Target, an ABC transporter domain-containing protein: MPQPIIAAHQVTQTIQINQNQFTILKDIDLEIFEGEQVAITGRSGSGKSTLLGILATLDQPSEGEVWLCGQAVHQLTEEQRAQIRMQHIGFVFQSFQLLPQLSTLENVMLPLRLRKDFDYKTAEKKALDWLHRVGLSRQVEQTPKVLSGGEQQRVAIARALIAEPQIVFADEPTGNLDGQTAQEVESLLFDLNRELGTTLILVTHDRNLATLCQRHVELDDGRLKTVQGG

Starting nanobody, numbered sequentially along its chain: QLQLVESGGGLVQAGGSMRLSCAASGTFWILAMGWHRQAPGKQRELVAKIIDIYTYYDDSVKGRFTISRDNTKNTVYLQMNSLKVEDTAVYYCAADLSMYGLWEYWGQGTQVTVSS

Here is the predicted structure of the unmutated complex.
């Protein structure tokens, strides 16, 4: 039987505001398998971002277990989780999160710069290839300031994939883009994900975007609802 | 050139509150910012971190400390409530240009002393 690349078992997240506790996630059970495309949907305040942050190792649950790439990440220190992210995870943010002082090329190279085996010439060649693959061969030396939102997100996608992660998390990846540009960036993301076989976890409130994923899970008031695959 | 400047430290009684601020100079956008602390004789430890909308807190401060960010002022804050003597430390602001915990830029630190 295949083993999940991400598993959440009885995950509960409670926060304390003043003297009151609020449970944002309530007994989440979720298994995601290598190569899957999974959309996590829900209304604002449903806990989508909280769940994604826990699955992406950015936070720990209050209760329950989280396993990622065979490791019990719920038992790790933050320093250890940072190493897990470096080794296995790419992330695409709604607001792009490019460094405005860096060129397009430098932004894409960023994940490789942090590796022990970093070699500038090798990383540059790889980043140039990635910029070609996302349609930005002519914008290599430009900074984010002069790029459109769609161009910025293509840079962010290249950055997320250049280190060949096993998992990509995308948080509302086209939420700041207009309709046609959003569709082009979405197609690029899913085409590259399919080509590479990378596991994709997508958080979105956009049901049309969610239909591009093989599998849907809906989060309602901190609980997962059963949603048919689509 | 990125510079980080902390402010807001000082002496406070146990049970009290304090707010630290860290201003990042220039037009420099920073993906992750965080607060670390170093108590006498101990190693520096991450207290809280913010990446975009995502926050992390060390177990020892959860529910008492809140990290927040004002991108219009390029400033990060640490609100510290219900302070304990064990929170006494030098608090450092740091910036991580990635999400991998490789804190590349550091402030000079601000002393927080919690008296019993």
């Amino acid at each position: 039987m295949p083993q999940p690349i991400i598993a959440a078992h009885q995950v509960t997240q409670t926060i304390q505001i003043n003297q009151n506790q609020f449970t944002i996630l309530k007994d989440i059970d979720l298994e995601i398998f290598e190569g899957e495309q999974v959309a996590i949907t829900g209304r604002s305040g449903s806990g989508k971002s909280t769940l994604l942050g826990i699955l992406a190792t950015l936070d720990q649950p209050s209760e329950g277990e989280v396993w990622l790439c065979g490791q019990a990440v719920h038992q790790l220190t933050e320093e250890q989780r940072a190493q897990i992210r470096m080794q296995h995870i790419g992330f695409v943010f709604q607001s792009f999160q490019l460094l405005p002082q860096l060129s397009t090329l430098e932004n894409v190279m960023l994940p490789l710069r942090l590796r022990k085996d970093f070699d500038y010439k090798t990383a540059e060649k790889k980043a140039l290839d990635w910029l070609h693959r996302v349609g930005l061969s002519r914008q290599v030396e430009q900074t984010p300031k002069v790029l459109s939102g769609g161009e910025q997100q293509r840079v962010a996608i290249a950055r997320a994939l250049i280190a060949e992660p096993q998992i990509v998390f995308a948080d509302e990846p086209t939420g700041n883009l207009d309709g046609q540009t959003a569709q082009e960036v979405e197609s690029l993301l899913f085409d590259l994900n399919r080509e590479l076989g990378t596991t994709l976890i997508l958080v979105t409130h956009d049901r049309n975007l969610a239909t591009l994923c093989q599998r849907h899970v809906e989060l309602d008031d901190g609980r997962l609802k059963t949603v048919q695959g689509g | 050139q990125l510079q980080l400047v902390e402010s807001g430290g000082g002496l406070v009684q146990a049970g009290g509150s304090m707010r630290l601020s860290c201003a990042a100079s220039g037009t420099f956008w920073i993906l992750a910012m965080g607060w670390h602390r170093q108590a006498p004789g101990k190693q520096r430890e991450l207290v809280a971190k913010i990446i975009d909308i995502y926050t992390y807190y060390d177990d020892s401060v959860k529910g008492r400390f809140t990290i927040s960010r004002d991108n219009t002022k390029n400033t990060v804050y640490l609100q510290m409530n219900s302070l304990k003597v064990e929170d006494t430390a030098v608090y450092y602001c740091a910036a991580d240009l990635s999400m991998y915990g490789l804190w590349e830029y550091w402030g000079q630190g601000t002393q927080v002393t919690v008296s019993s």

Every structure and binding effect described here is a computed prediction, and none has been measured.

## Round 1: M99F

Does M99F, in the binder's CDR3, damage binding?

Result: It doesn't; predicted binding improves, and this variant becomes the incumbent.

Met99 lies against the target's Phe91 and Phe93, with a backbone hydrogen bond to Arg85. Phenylalanine keeps that bond and the Phe91 contact, trading Phe93 for packing against Arg85 and Ile89. A broad ring probably fills this largely nonpolar patch better. The binder's Tyr100 also gains a backbone hydrogen bond to Arg85, though some packing elsewhere is lost.

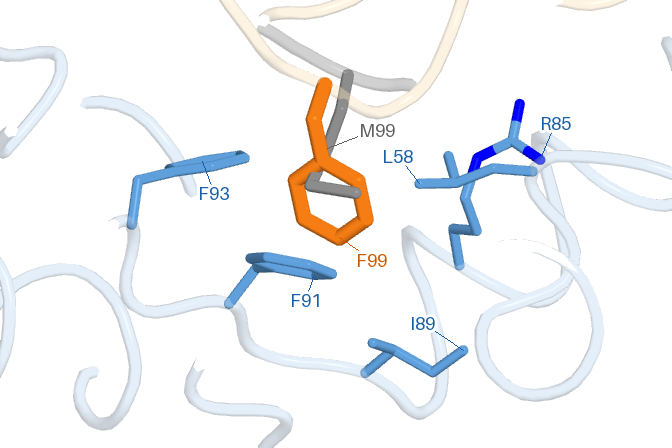
M99F among target Arg85, Ile89, Phe91 and Phe93, with the old side chain gray, the new one orange and target residues blue. Each close-up shows one of several predicted models, with close polar atoms joined by dashes; the text goes by what most predictions agree on, which may be fewer bonds.

## Round 2: Y56D

Suppose Y56D is introduced into CDR2. What happens to binding?

Result: It is predicted to weaken sharply, so the incumbent stays.

Tyr56 rests against the target's Glu78. Aspartate would remove the ring and put one negative charge near another. Repulsion is plausible, but the variant cannot be placed reliably on the target.

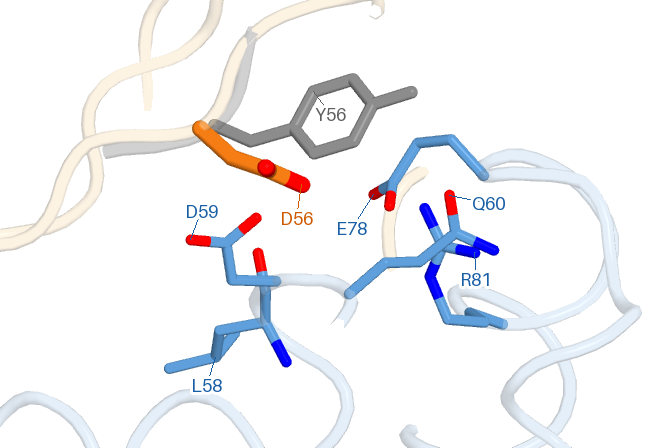
Y56D laid onto the incumbent's pose, near target Asp59, Gln60, Glu78 and Arg81.

## Round 3: L102W

Does L102W, in CDR3, raise, lower or preserve binding?

Result: It lowers predicted binding greatly and is dropped.

Leu102 meets Ala82 and Met86 on a target helix. Tryptophan may be too bulky for that spot, although the variant's position is too uncertain to show a clash.

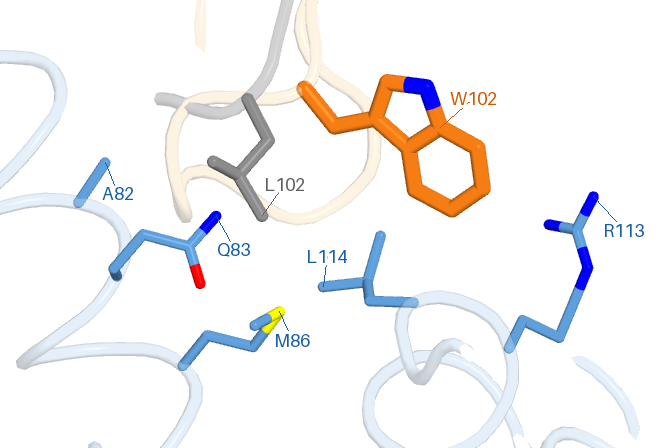
L102W beside target Ala82, Met86 and Leu114.

## Round 4: I53L

A basic question: what does I53L, in CDR2, do to affinity?

Result: It reduces predicted affinity steeply. Ile53 stays.

Ile53 only grazes the target's Ser49 and Asp171, and leucine finds no lasting contact. Elsewhere, the binder's Phe28, Trp29 and Tyr54 each lose an interaction. Isoleucine's branch near the backbone may help shape the loop, since its direct contacts hardly explain such a loss.

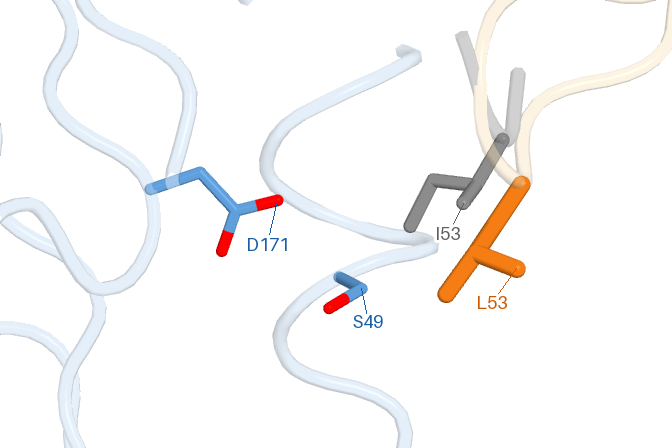
I53L near target Ser49 and Asp171.

## Round 5: Y100L

How would you characterise the effect of Y100L, in CDR3?

Result: Strongly unfavourable; modelled binding suffers, and the incumbent holds.

Tyr100 spans the target's Arg85, Met86, Pro111 and Leu114, and makes a backbone hydrogen bond to Arg85. Leucine keeps only Leu114, and the binder's Leu46 and Lys49 lose their packing against target Glu78. The smaller side chain seems unable to bridge this helical surface.

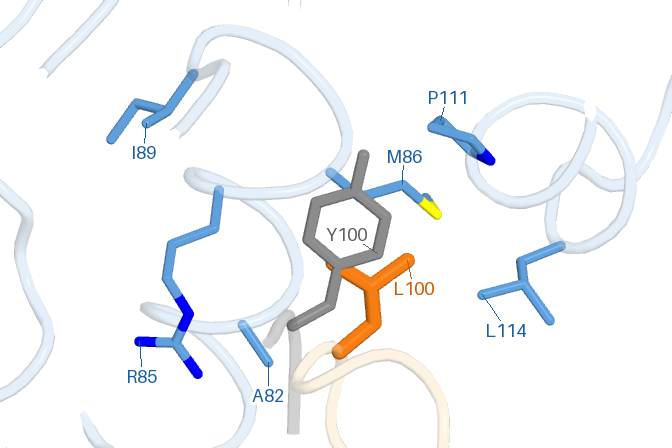
Y100L among target Arg85, Met86, Pro111 and Leu114.

## Round 6: E104I

Does the CDR3 variant E104I retain less affinity than the incumbent?

Result: No, it is predicted to hold more. E104I joins M99F in the incumbent.

Glu104 forms a salt bridge with the target's Arg113, whereas isoleucine merely brushes Leu114. The binder's Trp29 also loses a hydrogen bond to target Gln97, so the contacts don't explain the gain. Perhaps stripping water from the glutamate costs more than its salt bridge repays.

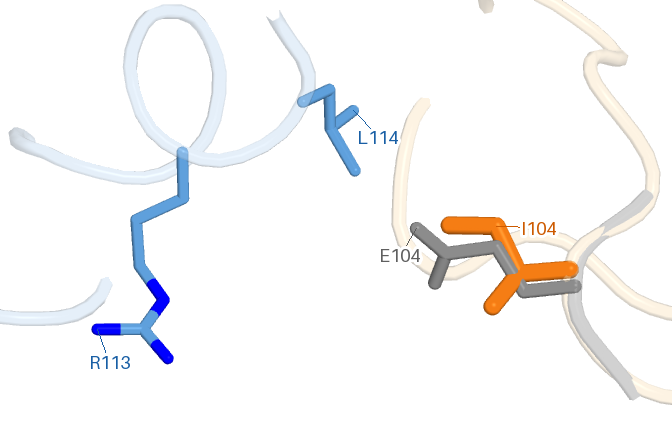
E104I beside target Arg113 and Leu114.

## Round 7: F99L

Does F99L harm binding to the target?

Result: It does; predicted binding suffers badly, and Phe99 stays.

In the incumbent, Phe99 reaches the target's Arg85, Ile89, Gly90, Phe91 and Phe93. Leucine touches only Phe93. Being hydrophobic is apparently not enough here: the ring's reach and flat face seem to matter.

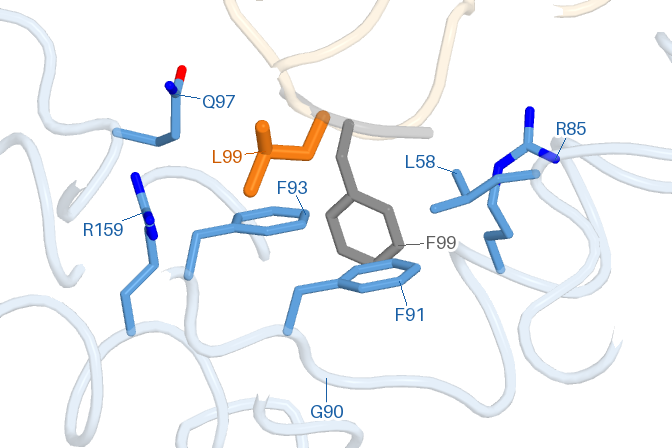
F99L among target Arg85, Gly90, Phe91 and Phe93.

## Round 8: T55R+Y100W

Suppose T55R+Y100W goes into the binder. How does binding respond?

Result: It is expected to weaken greatly. Neither substitution is kept.

Thr55, in CDR2, skims the target's Leu58 and Asp59, while Tyr100 sits between Met86 and Leu114. Both replacements are larger and could crowd the interface. With no dependable placement for the variant and two changes at once, neither can be singled out.

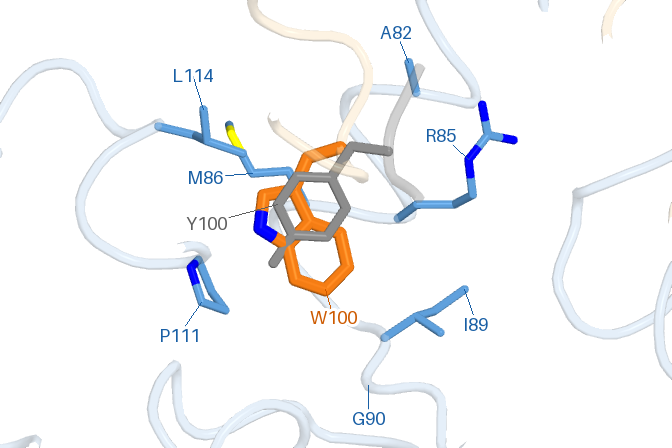
Y100W laid onto the incumbent's pose, near target Arg85, Met86, Pro111 and Leu114.

## Round 9: F99V+L102I

Is binding raised, lowered or preserved by F99V+L102I?

Result: Lowered by a wide margin in the prediction. The incumbent stands.

Valine removes the ring lying along the target strand from Ile89 to Phe91, and isoleucine reshapes the side chain facing target Ala82. Round 7 makes the missing ring a suspect, but the substitutions are not separated here, and the new contacts are uncertain.

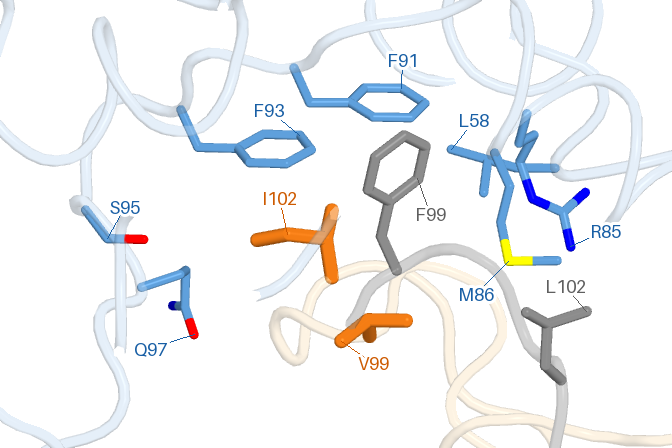
F99V+L102I near target Arg85, Met86, Phe91 and Phe93.

## Round 10: D52T

Put simply, what does D52T, in CDR2, do to affinity?

Result: It cuts computed affinity sharply, so Asp52 remains.

Asp52 hydrogen-bonds to Ser95 and Gln97 in a target loop and leans on Phe93. Threonine keeps only the Phe93 contact, and the binder's Tyr54 and Phe99 lose some packing too. The carboxylate probably anchors CDR2 in a way that a shorter side chain with a lone hydroxyl cannot.

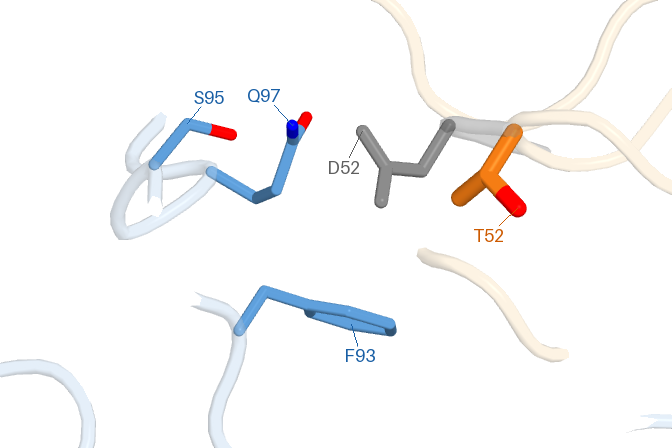
D52T beside target Phe93, Ser95 and Gln97.

## Round 11: T27H

What sort of effect does T27H, in CDR1, have?

Result: Neutral; predicted binding is about the same, and the incumbent keeps Thr27.

Threonine and histidine both make only glancing contact with the target's Gln101. This position seems to lie at the rim, where neither contributes much.

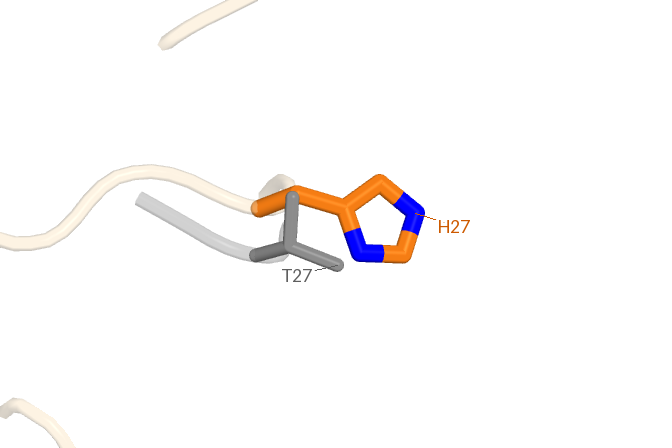
T27H, with no target residue close enough to be drawn.

## Round 12: S98L

Does the CDR3 variant S98L hold less affinity than the incumbent?

Result: Yes, it is predicted to hold far less and is set aside.

Ser98 lightly touches the target's Leu110 and Leu114. Leucine presses against Leu110, Pro111 and Arg159, while the binder's Trp29 loses its backbone hydrogen bond to target Gln101. The added bulk may shift the binder's seating, so extra contact need not mean a better fit.

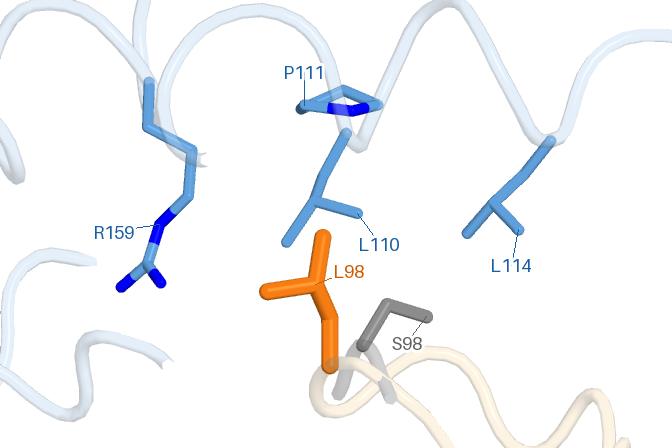
S98L among target Leu110, Pro111, Leu114 and Arg159.

## Round 13: F28R+Y56F

Is binding damaged by F28R+Y56F?

Result: It is; modelled binding falls a long way. Both substitutions are dropped.

Phe28, in CDR1, rests on the target's Gln101, which arginine scarcely reaches. At binder position 56, phenylalanine sheds the hydroxyl but keeps target Asp59 and adds Gln60. The contacts point toward the lost CDR1 ring, though either substitution could be responsible.

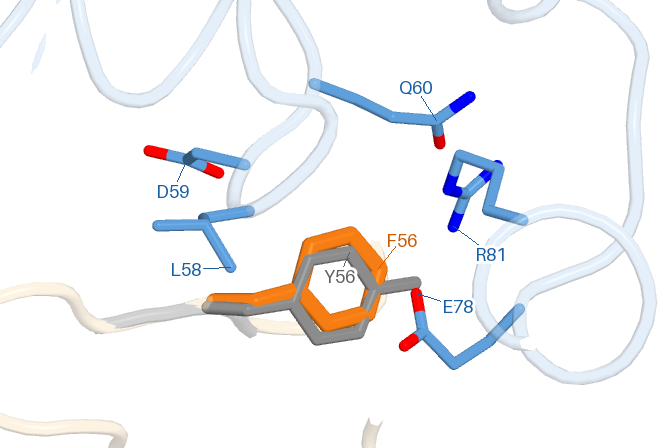
Y56F near target Leu58, Asp59, Gln60 and Glu78.

## Round 14: F28I+D96Y

If the binder takes on F28I+D96Y, what happens to binding?

Result: It is predicted to become much weaker. The incumbent is unchanged.

Isoleucine removes the ring facing the target's Gln101. Asp96, in CDR3, has no persistent target contact, but a bulky tyrosine there might distort the loop. The variant has no trustworthy bound position, so the cause stays open.

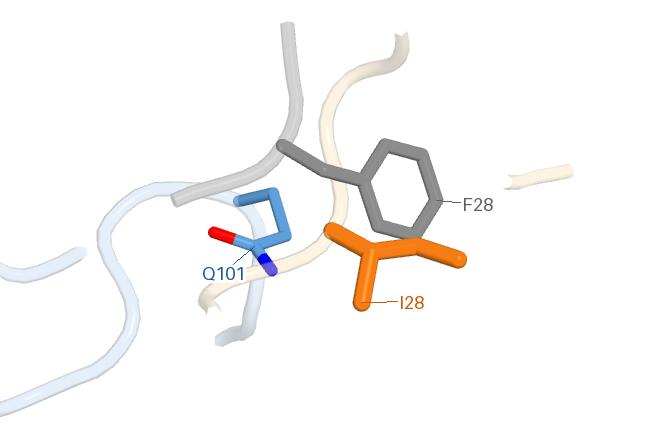
F28I laid onto the incumbent's pose, beside target Gln101.

## Round 15: L97Y+I104Q

Does L97Y+I104Q, in CDR3, raise, lower or preserve binding?

Result: It raises predicted binding, and both substitutions enter the incumbent.

Like the leucine it replaces, Tyr97 lies against the target's Leu99. Gln104 settles onto target Leu114, which isoleucine only brushes. A broader ring and a longer neutral side chain may each fit better, but the gain belongs to the pair.

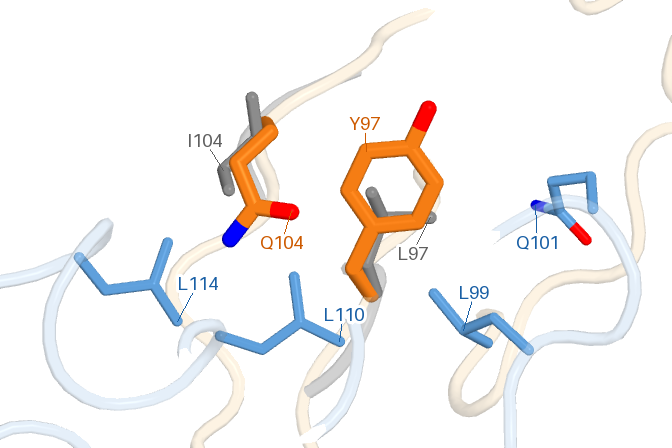
L97Y+I104Q near target Leu99, Gln101, Leu110 and Leu114.

## What this target wants

The best design carries M99F+L97Y+E104Q and is predicted to bind far better than the start, with a confidently modelled interface.

Its sequence: QLQLVESGGGLVQAGGSMRLSCAASGTFWILAMGWHRQAPGKQRELVAKIIDIYTYYDDSVKGRFTISRDNTKNTVYLQMNSLKVEDTAVYYCAADYSFYGLWQYWGQGTQVTVSS

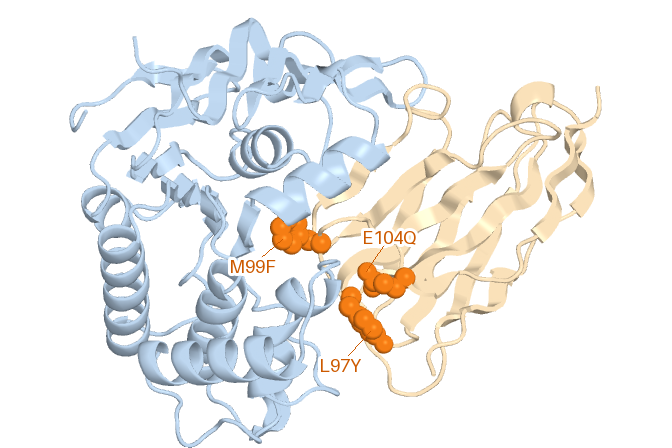
The final complex, with the target pale blue, the binder pale orange and side chains that differ from the start as orange spheres.

The predictions favour an aromatic core in CDR3: Phe99 on the target strand from Ile89 to Phe91, and Tyr100 across target Arg85, Met86 and Leu114. Leucine is a poor substitute at either position. Nearby, they favour Tyr97 paired with Gln104, and an uncharged residue at 104 even at the cost of a salt bridge.

In CDR2, they favour Asp52 for hydrogen bonding to target Gln97, Ile53 beside it, and tyrosine over aspartate at 56. The binder's Tyr54 hydrogen-bonds to target Asp171 and its Lys49 pairs with target Glu78, though neither is varied. In CDR1, Phe28 and Trp29 cover the target loop from Leu99 to Gln101. Keeping Phe28 looks prudent, although it is only ever replaced alongside another substitution.

The predictions discourage extra bulk at binder positions 98 and 102, where serine and leucine fare much better than the larger residues tried. They also caution against treating light contact as freedom to substitute: position 27 tolerates histidine, but leucine at 53 or 98 is costly.